Stepwise edits to an antibody Fv against a HotDog ACOT-type protein

The target was a HotDog ACOT-type domain-containing protein from Bacteroidota.

Target sequence (residues cited without a prefix): MEGRTSAGSLAVSTEVVLPNDTNALGNLMGGRLLHWMDVNTAIAAHRHCRTIVVTAAVNNVSFGSPIKLASIVTLESKVSRAFTTSMEVSLDVYIED

Starting Fv (heavy chain H: and light chain L:, each numbered sequentially): VH: EVQLVESGGGLVQPGGSLRLSCAASGFTLSSYFMSWVRQAPGKGLEWVSVIWPSGLIFYADSVKGRFTISRHNSKNTLYLQMNSLRAEDTAVYYCARLEDGFDVWGQGTTVTVSS VL: DIVMTQSPSFLSASVGDRVTITCRASQGIFDEVAWYQQKPGKAPKLLIYATNKLQSGVPSRFSGSGSGTEFTLTISSLQPEDFATYYCQQFDVNGRATFGQGTKLEIK

Backbone model:
């Protein structure tokens, strides 16, 4: 078996929520989180191949509350399915308070 | 000056297809989260689709499987291919740029789905 | 899916009044609500992002607040140009957006 497993495309990023990442309520800004997710998924896609990423992934990310200052955010993405000109990327986000 | 201009709206029968375009100027479109947002006559705003700088794509459930968002980097243009159109797809369609909120909007293009 | 419910749906007020529009999420959300103003025949205009940050060029009489499931837009002293429809909006972590149904603010 030649190594195009989801583990071969795995991208893991860890970020600490800093004051400049937060809104006035002390919560991680949504635009900042989206940027981290975008970069992390781009790395996974790059490790797999150079095609344009198209997702239909079932995302396990669910937040019932805001992400606070000083939280540790771990982003984990991998290619879950590949097509001729596109791929599906799975992304998980973990929060440590 | 940052600007978005939509085109391609029109009258189409149910089950028909239409392709919308959104020409961006003053910024590199592929460096931003770009969305389509629609508004049915006399109704509120409804998000339709987003494409991320990385190329990751999401759709509203109401259009998934029927609509396709795409872009052409050298033309600095965003597209929405709409297939299997229904009466409830009748709306003004806006393209919008996402920063921390939708900070740049086009003027909108009108799609009417009617027999 | 998250539903954003605005109240009131319709508001009649006079120039100089202080008005508050409330947006309630059906469940806990990422604490980042945006507010838009829309006039007839025009595209929406961003007023507030990240719950309480004022977009460049927006008058300081507009302010936002809230957390959890309840968010507010306040106009401290209404001006004639403020009569419009207002929408709240949240983003989920996938970049999907949900708008409130709108609040039409008319002159009394």
């Amino acid at each position: 078996m030649e190594g195009r497993t989801s583990a071969g495309s795995l991208a893991v990023s860890t970020e600490v929520v800093l004051p400049n990442d937060t809104n006035a309520l002390g919560n991680l800004m949504g635009g900042r989180l989206l940027h981290w997710m975008d970069v992390n998924t781009a790395i996974a896609a790059h490790r797999h191949c150079r095609t344009i990423v198209v997702t239909a992934a079932v995302n396990n990310v669910s937040f019932g509350s805001p992400i606070k200052l000083a939280s540790i955010v771990t982003l984990e993405s991998k290619v879950s399915r590949a097509f001729t000109t596109s791929m599906e990327v799975s992304l998980d986000v973990y929060i440590e308070d | 000056e940052v600007q978005l201009v939509e085109s391609g709206g029109g009258l189409v029968q149910p089950g028909g297809s239409l392709r919308l375009s959104c020409a961006a100027s003053g910024f590199t479109l592929s460096s931003y989260f770009m969305s389509w947002v629609r508004q049915a006559p006399g109704k509120g705003l409804e998000w339709v689709s987003v494409i991320w700088p990385s190329g990751l794509i999401f759709y509203a459930d109401s259009v998934k499987g029927r609509f396709t968002i795409s872009r052409h980097n050298s033309k600095n243009t965003l597209y929405l291919q709409m297939n299997s159109l229904r009466a409830e797809d009748t709306a003004v369609y806006y393209c919008a740029r996402l920063e921390d909120g939708f900070d740049v909007w086009g003027q909108g293009t009108t799609v009417t789905v009617s027999s | 899916d998250i539903v954003m419910t605005q109240s009131p749906s319709f508001l009649s007020a006079s120039v100089g009044d202080r008005v508050t529009i409330t947006c309630r999420a059906s469940q806990g959300i990422f604490d980042e609500v945006a507010w838009y103003q829309q006039k007839p025949g025009k595209a929406p205009k961003l007023l507030i992002y990240a719950t309480n940050k004022l977009q460049s060029g927006v008058p300081s009489r507009f302010s936002g607040s809230g957390s959890g499931t309840e968010f507010t837009l306040t106009i401290s002293s209404l001006q004639p140009e403020d009569f419009a429809t207002y929408y709240c909006q949240q983003f989920d972590v996938n970049g999907r957006a949900t708008f409130g149904q709108g609040t039409k603010l008319e002159i009394k």

All structures and binding effects reported here came from computation, and none was measured.

The first step, H:W52L, lowered predicted affinity. In the parent, the CDR-H2 residue H:Trp52 lay against Leu34, Met37 and Asp38 of a target helix. With leucine there, the Fv could not be placed reliably, suggesting that this design depended on the broad indole ring.

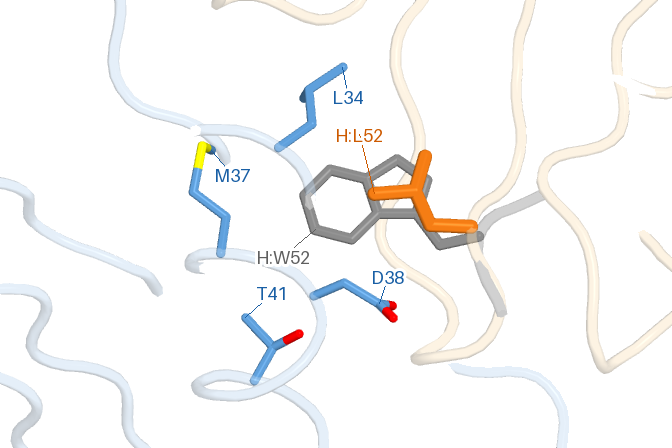
H:W52L near target Leu34, Met37 and Asp38, with the old side chain in gray, the new one in orange and target residues in blue. Each close-up shows one of several predicted models, with close polar atoms joined by dashes; the text counts only contacts that most of the models share.

L:G28Y/D31W/E32Q, all in CDR-L1, left predicted binding level with the parent. L:Tyr28 only grazed Pro66. L:Trp31 exchanged the aspartate's hydrogen bonds to Asn23 and Asn27 for packing on Gly30 and Leu33, while L:Phe30 lost touch with Gly30. L:Gln32 kept the glutamate's hydrogen bond to the Gly30 backbone and added one to that of Leu28. Gains and losses may have cancelled, and the parent was retained.

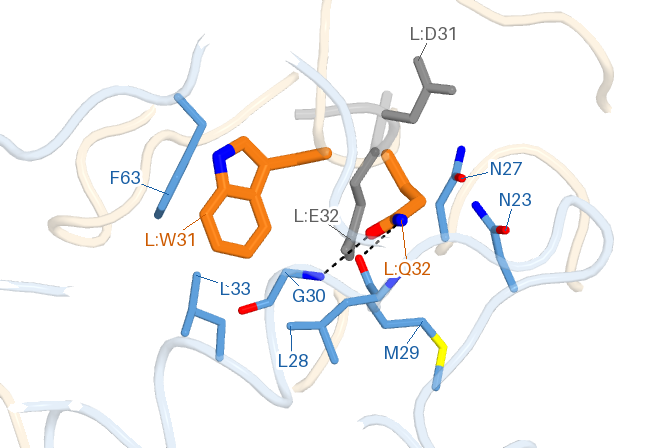
L:D31W/E32Q near target Asn23, Asn27, Leu28, Gly30 and Leu33.

H:W52V and L:N52Y/V93F together gave a poorer predicted binder, with no dependable model of the complex. The edits removed the tryptophan from the helix, enlarged a marginal CDR-L2 residue near Ala24 and Leu25, and put a ring where L:Val93 of CDR-L3 had met Val61 and Phe63. Losing the tryptophan was a plausible cause, given the first step, but was not isolated.

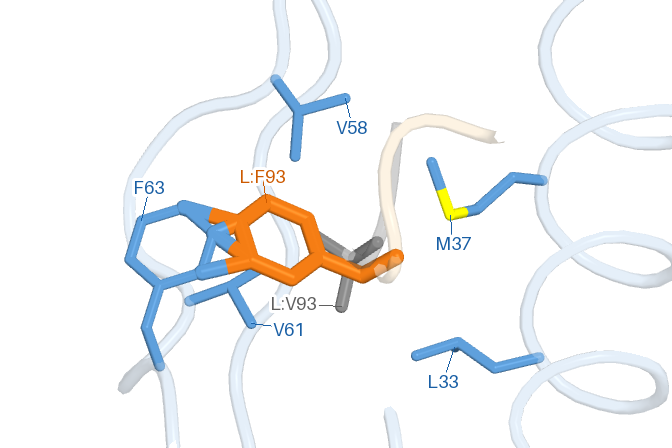
L:V93F near target Val58, Val61 and Phe63.

With H:S54K and L:G28H, the Fv was predicted to grip the target better. H:Lys54 gave up the serine's side-chain hydrogen bond to Asp38 but kept the backbone one, and lay against Asp38 and Ala42. Its positive charge may have suited the acidic aspartate. L:His28 rested on Pro66, whereas glycine had only skimmed Phe63 and Gly64. Some packing elsewhere lapsed, including H:Phe33 on Asp38 and L:Phe30 on Ile67. Both edits entered the parent, with their separate contributions unresolved.

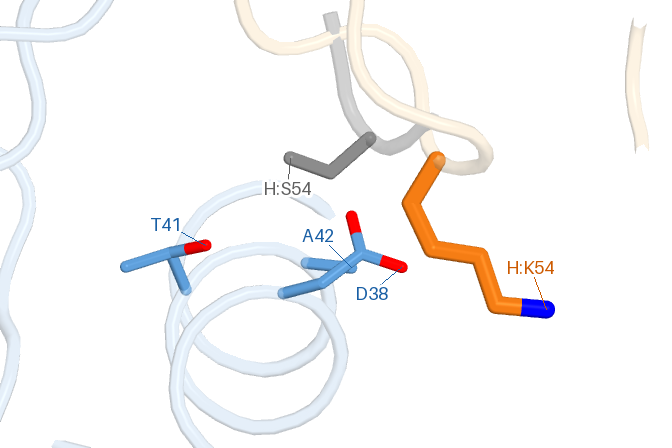
H:S54K near target Asp38, Thr41 and Ala42.

On this new parent, H:W52L raised predicted affinity sharply. Leucine still packed on Leu34 and Asp38 but left Met37, and the Fv shifted on the target. H:Leu56 took up the Met37 contact, and the backbone of H:Gly55 formed hydrogen bonds to Asp38 and to the backbone of Ala56 in a target strand. The smaller side chain apparently let CDR-H2 settle against both helix and strand. Since the same edit had been harmful earlier, its benefit seemed to require one or both of H:Lys54 and L:His28. It was carried forward.

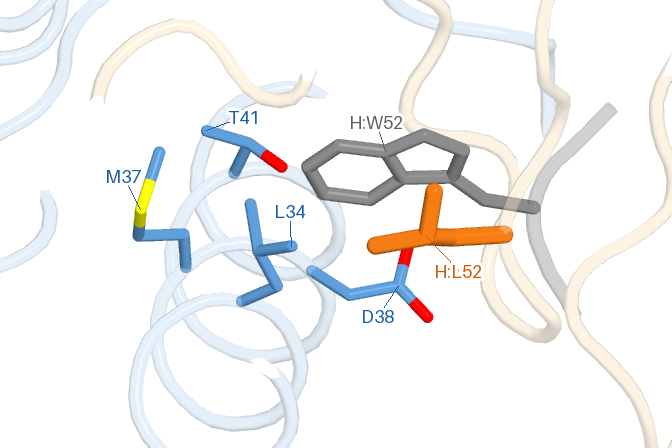
H:W52L near target Leu34, Met37, Asp38 and Thr41.

Predicted binding for H:L56F fell far below that of the parent. Phenylalanine kept the leucine's contacts with Met37, Asp38, Thr41 and Val58 and added Ala56, while L:Phe30 lost Leu33. These changes did not explain so large a drop, although a rigid ring may have fitted poorly between helix and strand.

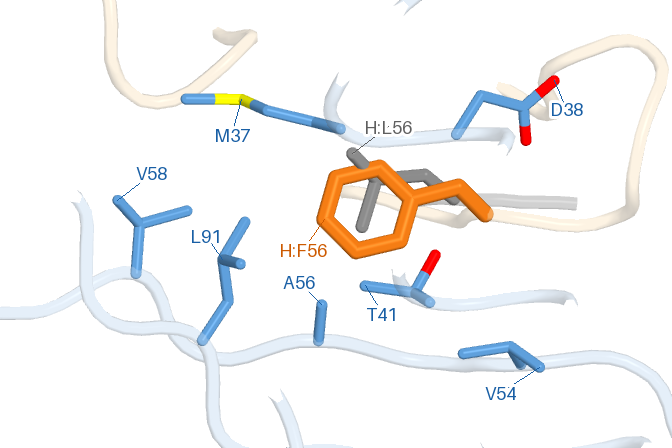
H:L56F near target Met37, Asp38, Thr41, Ala56 and Val58.

H:L52Y/G55S/I57H was scored as an impaired binder in the prediction. H:Tyr52 touched the same residues as leucine, and H:Ser55 added hydrogen bonds to Asp38 and Thr41. Backbone pairing at H:55 and H:57 moved from Ala56 to Val54. Meanwhile H:Leu56 lost Val58, H:Phe58 lost Leu34, and L:Asn94 lost its hydrogen bond to the Val61 backbone. The new polar contacts apparently did not make up for the rearrangement.

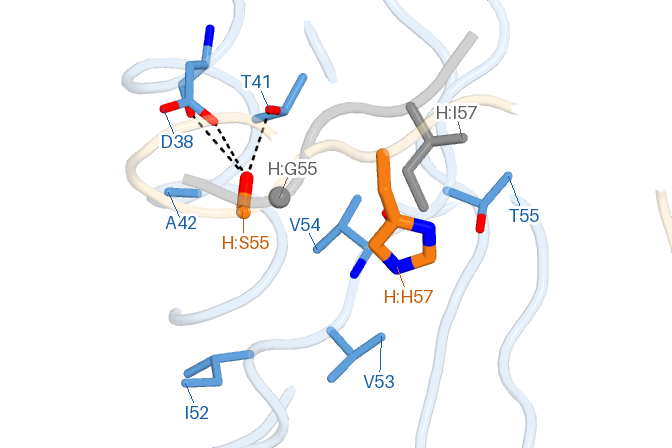
H:G55S/I57H near target Asp38, Thr41, Val53, Val54 and Thr55.

With H:L56N and L:E32I, the modelled grip was much weaker, and no binding position was well defined. Asparagine put a polar amide where leucine had packed on Met37 and Val58. Isoleucine lacked the polar group with which L:Glu32 had bonded to the Gly30 backbone. Either mismatch could have contributed.

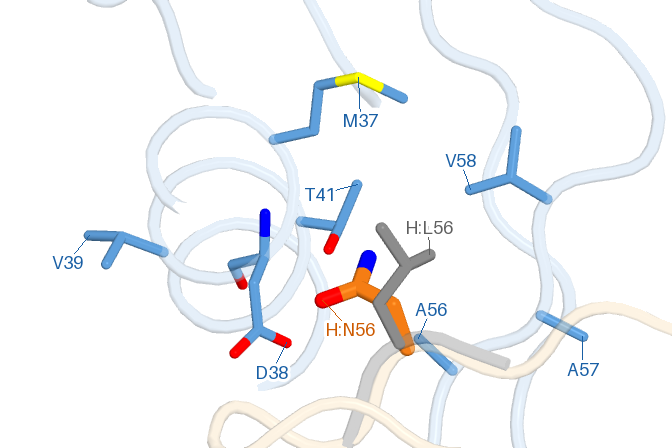
H:L56N, laid onto the parent's pose, near target Met37, Asp38, Thr41 and Val58.

H:L56R and L:D31K/N94W also cut predicted affinity steeply and left the placement uncertain. Arginine brought charge into the largely nonpolar site of H:Leu56, lysine reversed the charge beside Leu25, and tryptophan replaced an asparagine that had bonded to the Val61 backbone. The effects could not be separated.

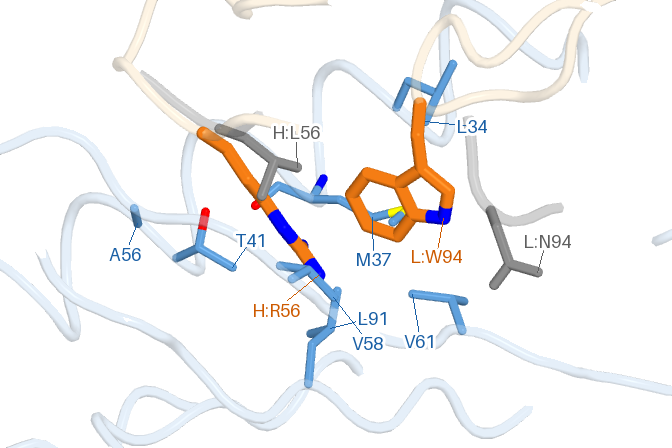
H:L56R and L:N94W, laid onto the parent's pose, near target Leu34, Met37, Val58 and Val61.

L:E32N alone produced a loss in computed binding relative to the parent. Glutamate had packed on Met29 and bonded to the Gly30 backbone, whereas asparagine made no stable contact. Neighbouring L:Asp31 also left Leu25. Because the longer glutamine had kept the glutamate's hydrogen bond in the second step, reach probably mattered more than charge.

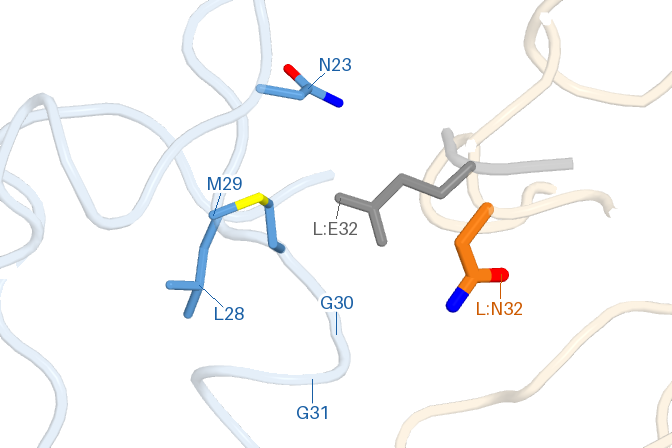
L:E32N near target Asn23, Met29 and Gly30.

H:L52V/I57L with L:F30P gave a far poorer predicted binder that could not be positioned with confidence. Valine shortened the side chain facing Leu34 and Asp38, and leucine changed the branching of a residue that had packed on Thr55 and paired with Ala56. Proline removed the aromatic ring from Gly30 and Leu33 and probably constrained CDR-L1. No single edit could be blamed.

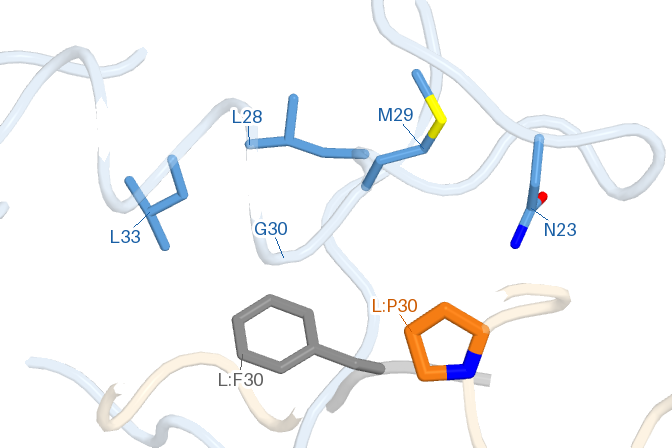
L:F30P near target Met29, Gly30 and Leu33.

With H:P53K and L:I29F/F91L, the modelled grip on the target improved. H:Lys53 made a backbone hydrogen bond to Asp38, which proline, lacking an amide hydrogen, could not donate. L:Phe29 kept the isoleucine's contact with Phe63, now between aromatic residues. L:Leu91 reached Leu34, where phenylalanine had made no lasting contact. CDR-H2 also adjusted: H:Leu56 traded Val58 for Ala56, H:Gly55 lost its Ala56 pairing, and H:Ile57 left Thr55. All three edits entered the parent, and the gain belonged to the set.

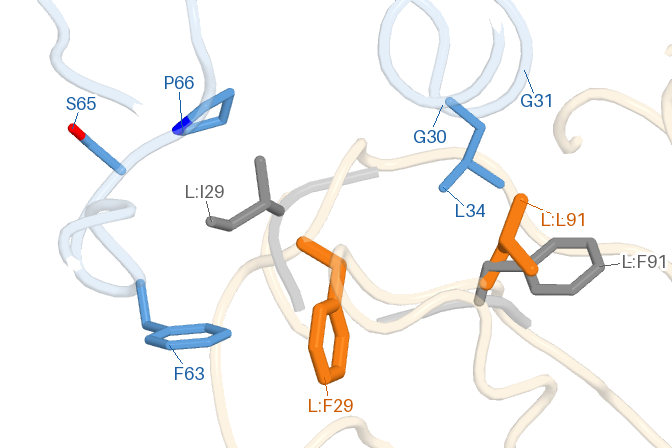
L:I29F/F91L near target Leu34, Phe63 and Pro66.

H:F33K/L56I brought a large fall in predicted affinity and no trustworthy complex. Lysine replaced a CDR-H1 ring that had packed on hydrophobic Leu34. Isoleucine preserved the size and nonpolar character of H:Leu56 but branched closer to the backbone, which may have disturbed the fit against Met37, Thr41 and the strand. Either edit could have been responsible.

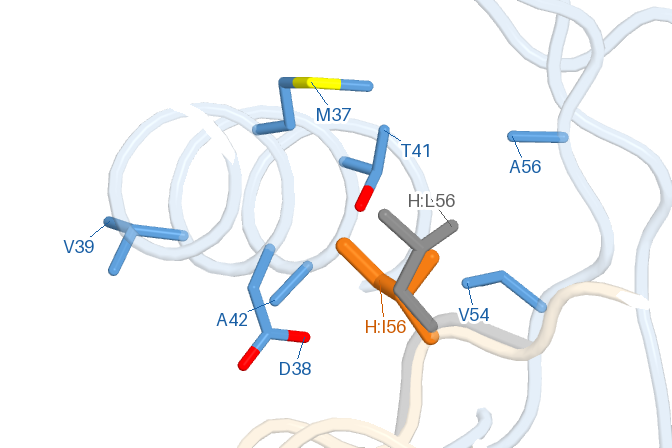
H:L56I, laid onto the parent's pose, near target Met37, Thr41, Val54 and Ala56.

For L:D31K, computed binding matched that of the parent, which was retained. Lysine kept the Leu25 contact, dropped the aspartate's hydrogen bond to Asn27, and touched Pro66 as L:His28 left it. Tolerance of a charge reversal suggested that this position was permissive, and that the earlier loss involving L:D31K arose from its companion edits.

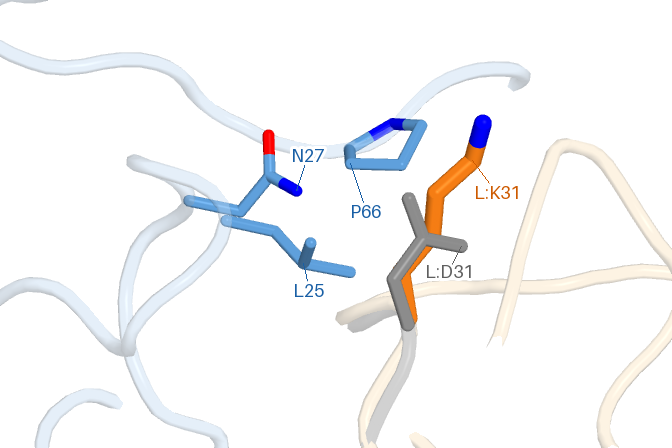
L:D31K near target Leu25, Asn27 and Pro66.

Restoring two starting residues, with H:K54S and L:H28G, gave a severely impaired binder in the model. Serine regained its side-chain hydrogen bond to Asp38 but lacked the lysine's packing on Asp38 and Ala42, and H:Gly55 lost its bond to Asp38. L:Gly28 hardly reached Pro66. This supported the inference that the H:Leu52 arrangement depended on the reverted pair, without showing which member mattered more.

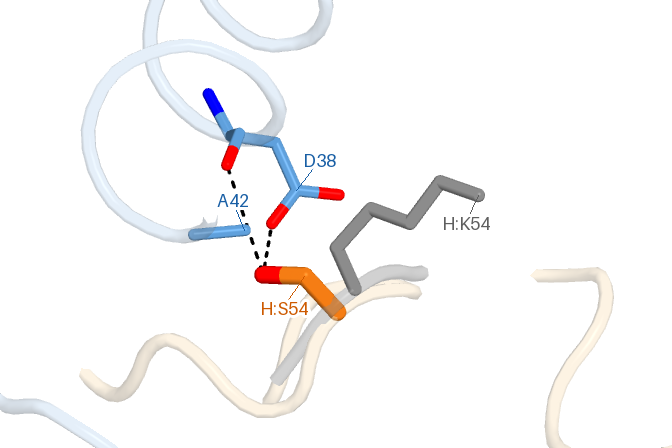
H:K54S near target Asp38 and Ala42.

With H:F33W and L:G95P, the Fv was expected to hold the target less well. H:Trp33 kept Leu34 and added Gly31, and L:Pro95 packed on Leu34, which glycine had only brushed. The added contacts did not account for the loss; crowding around Leu34 or strain in CDR-L3 was possible.

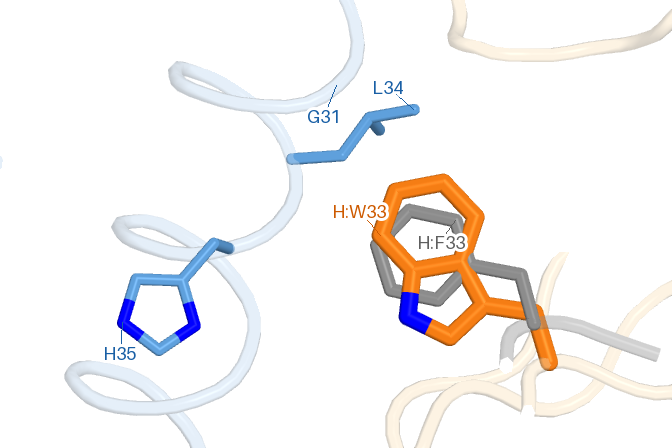
H:F33W near target Gly31, Leu34 and His35.

L:F30H reduced predicted affinity. Histidine kept the backbone hydrogen bond to Asn23 and the contact with Gly30 but lost Met29 and Leu33, and adjacent L:Phe29 came away from Phe63. The smaller, more polar ring seemed a poor match for this hydrophobic patch.

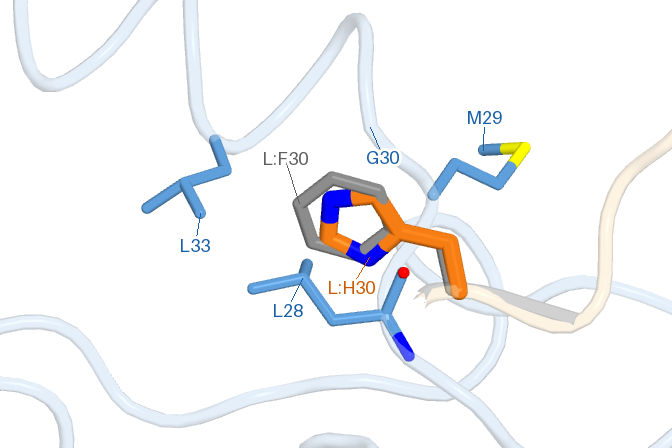
L:F30H near target Met29, Gly30 and Leu33.

L:H28R/F29V/E32Y left computed binding well short of the parent. L:Arg28 lost Pro66 and only skimmed Phe63 and Gly64, and L:Val29 no longer held Phe63. L:Tyr32 packed on Met29 and Gly30 but lacked the glutamate's hydrogen bonds to Asn23 and the Gly30 backbone. L:Phe30 also lost Met29. The drop was consistent with a general loosening of CDR-L1.

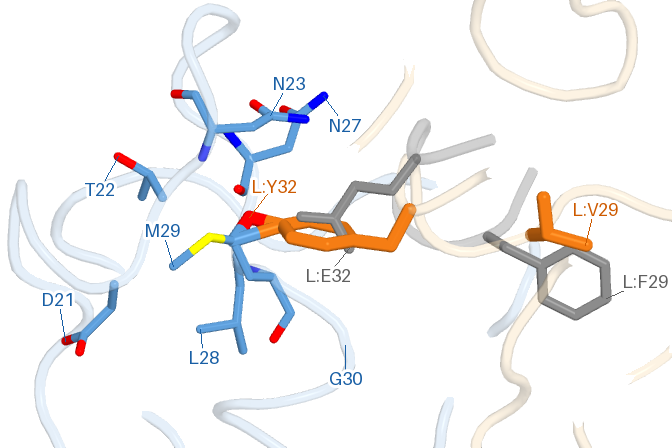
L:F29V/E32Y near target Asn23, Met29 and Gly30.

The best design overall carried H:W52L/P53K/S54K and L:G28H/I29F/F91L. It was predicted to bind far better than the starting Fv, and its interface was modelled with confidence.

Final Fv: VH: EVQLVESGGGLVQPGGSLRLSCAASGFTLSSYFMSWVRQAPGKGLEWVSVILKKGLIFYADSVKGRFTISRHNSKNTLYLQMNSLRAEDTAVYYCARLEDGFDVWGQGTTVTVSS VL: DIVMTQSPSFLSASVGDRVTITCRASQHFFDEVAWYQQKPGKAPKLLIYATNKLQSGVPSRFSGSGSGTEFTLTISSLQPEDFATYYCQQLDVNGRATFGQGTKLEIK

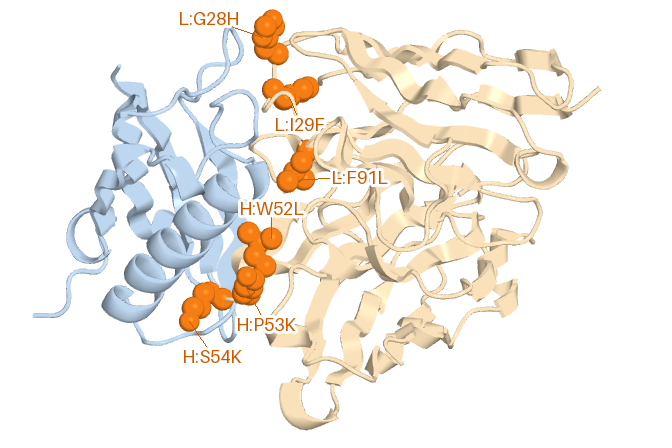
The final complex, with the target in pale blue, the binder in pale orange and side chains that differ from the start as orange spheres.

The predictions favored a binder that fitted CDR-H2 between the target's helix and its neighbouring strand. The backbone from H:53 to H:56 made hydrogen bonds to Asp38, while H:Gly55 and H:Ile57 paired with the backbone of Val54. Lysines at H:53 and H:54 belonged to improving combinations, and leucine was preferred at H:52 only once H:Lys54 and L:His28 were present. H:56 favored leucine against Met37, Thr41, Val54 and Ala56. Every variant that replaced it fared much worse, although only phenylalanine was tested alone. Leu34 was covered by the nonpolar side chains of H:Phe33, H:Leu52 and L:Leu91.

On the target's loops, the models favored a hydrophobic ring at L:30 against Met29 and Leu33, and a long polar side chain at L:32 able to reach the Gly30 backbone. L:His28 on Pro66, L:Phe29 on Phe63 and L:Val93 on Val61 and Phe63 completed that side, while L:31 tolerated either charge. The predictions argued against shortening L:32, making L:30 more polar, enlarging H:56 or removing H:Lys54 and L:His28 together. Extra contacts did not by themselves improve predicted binding, and an edit's value could reverse when the rest of the binder changed.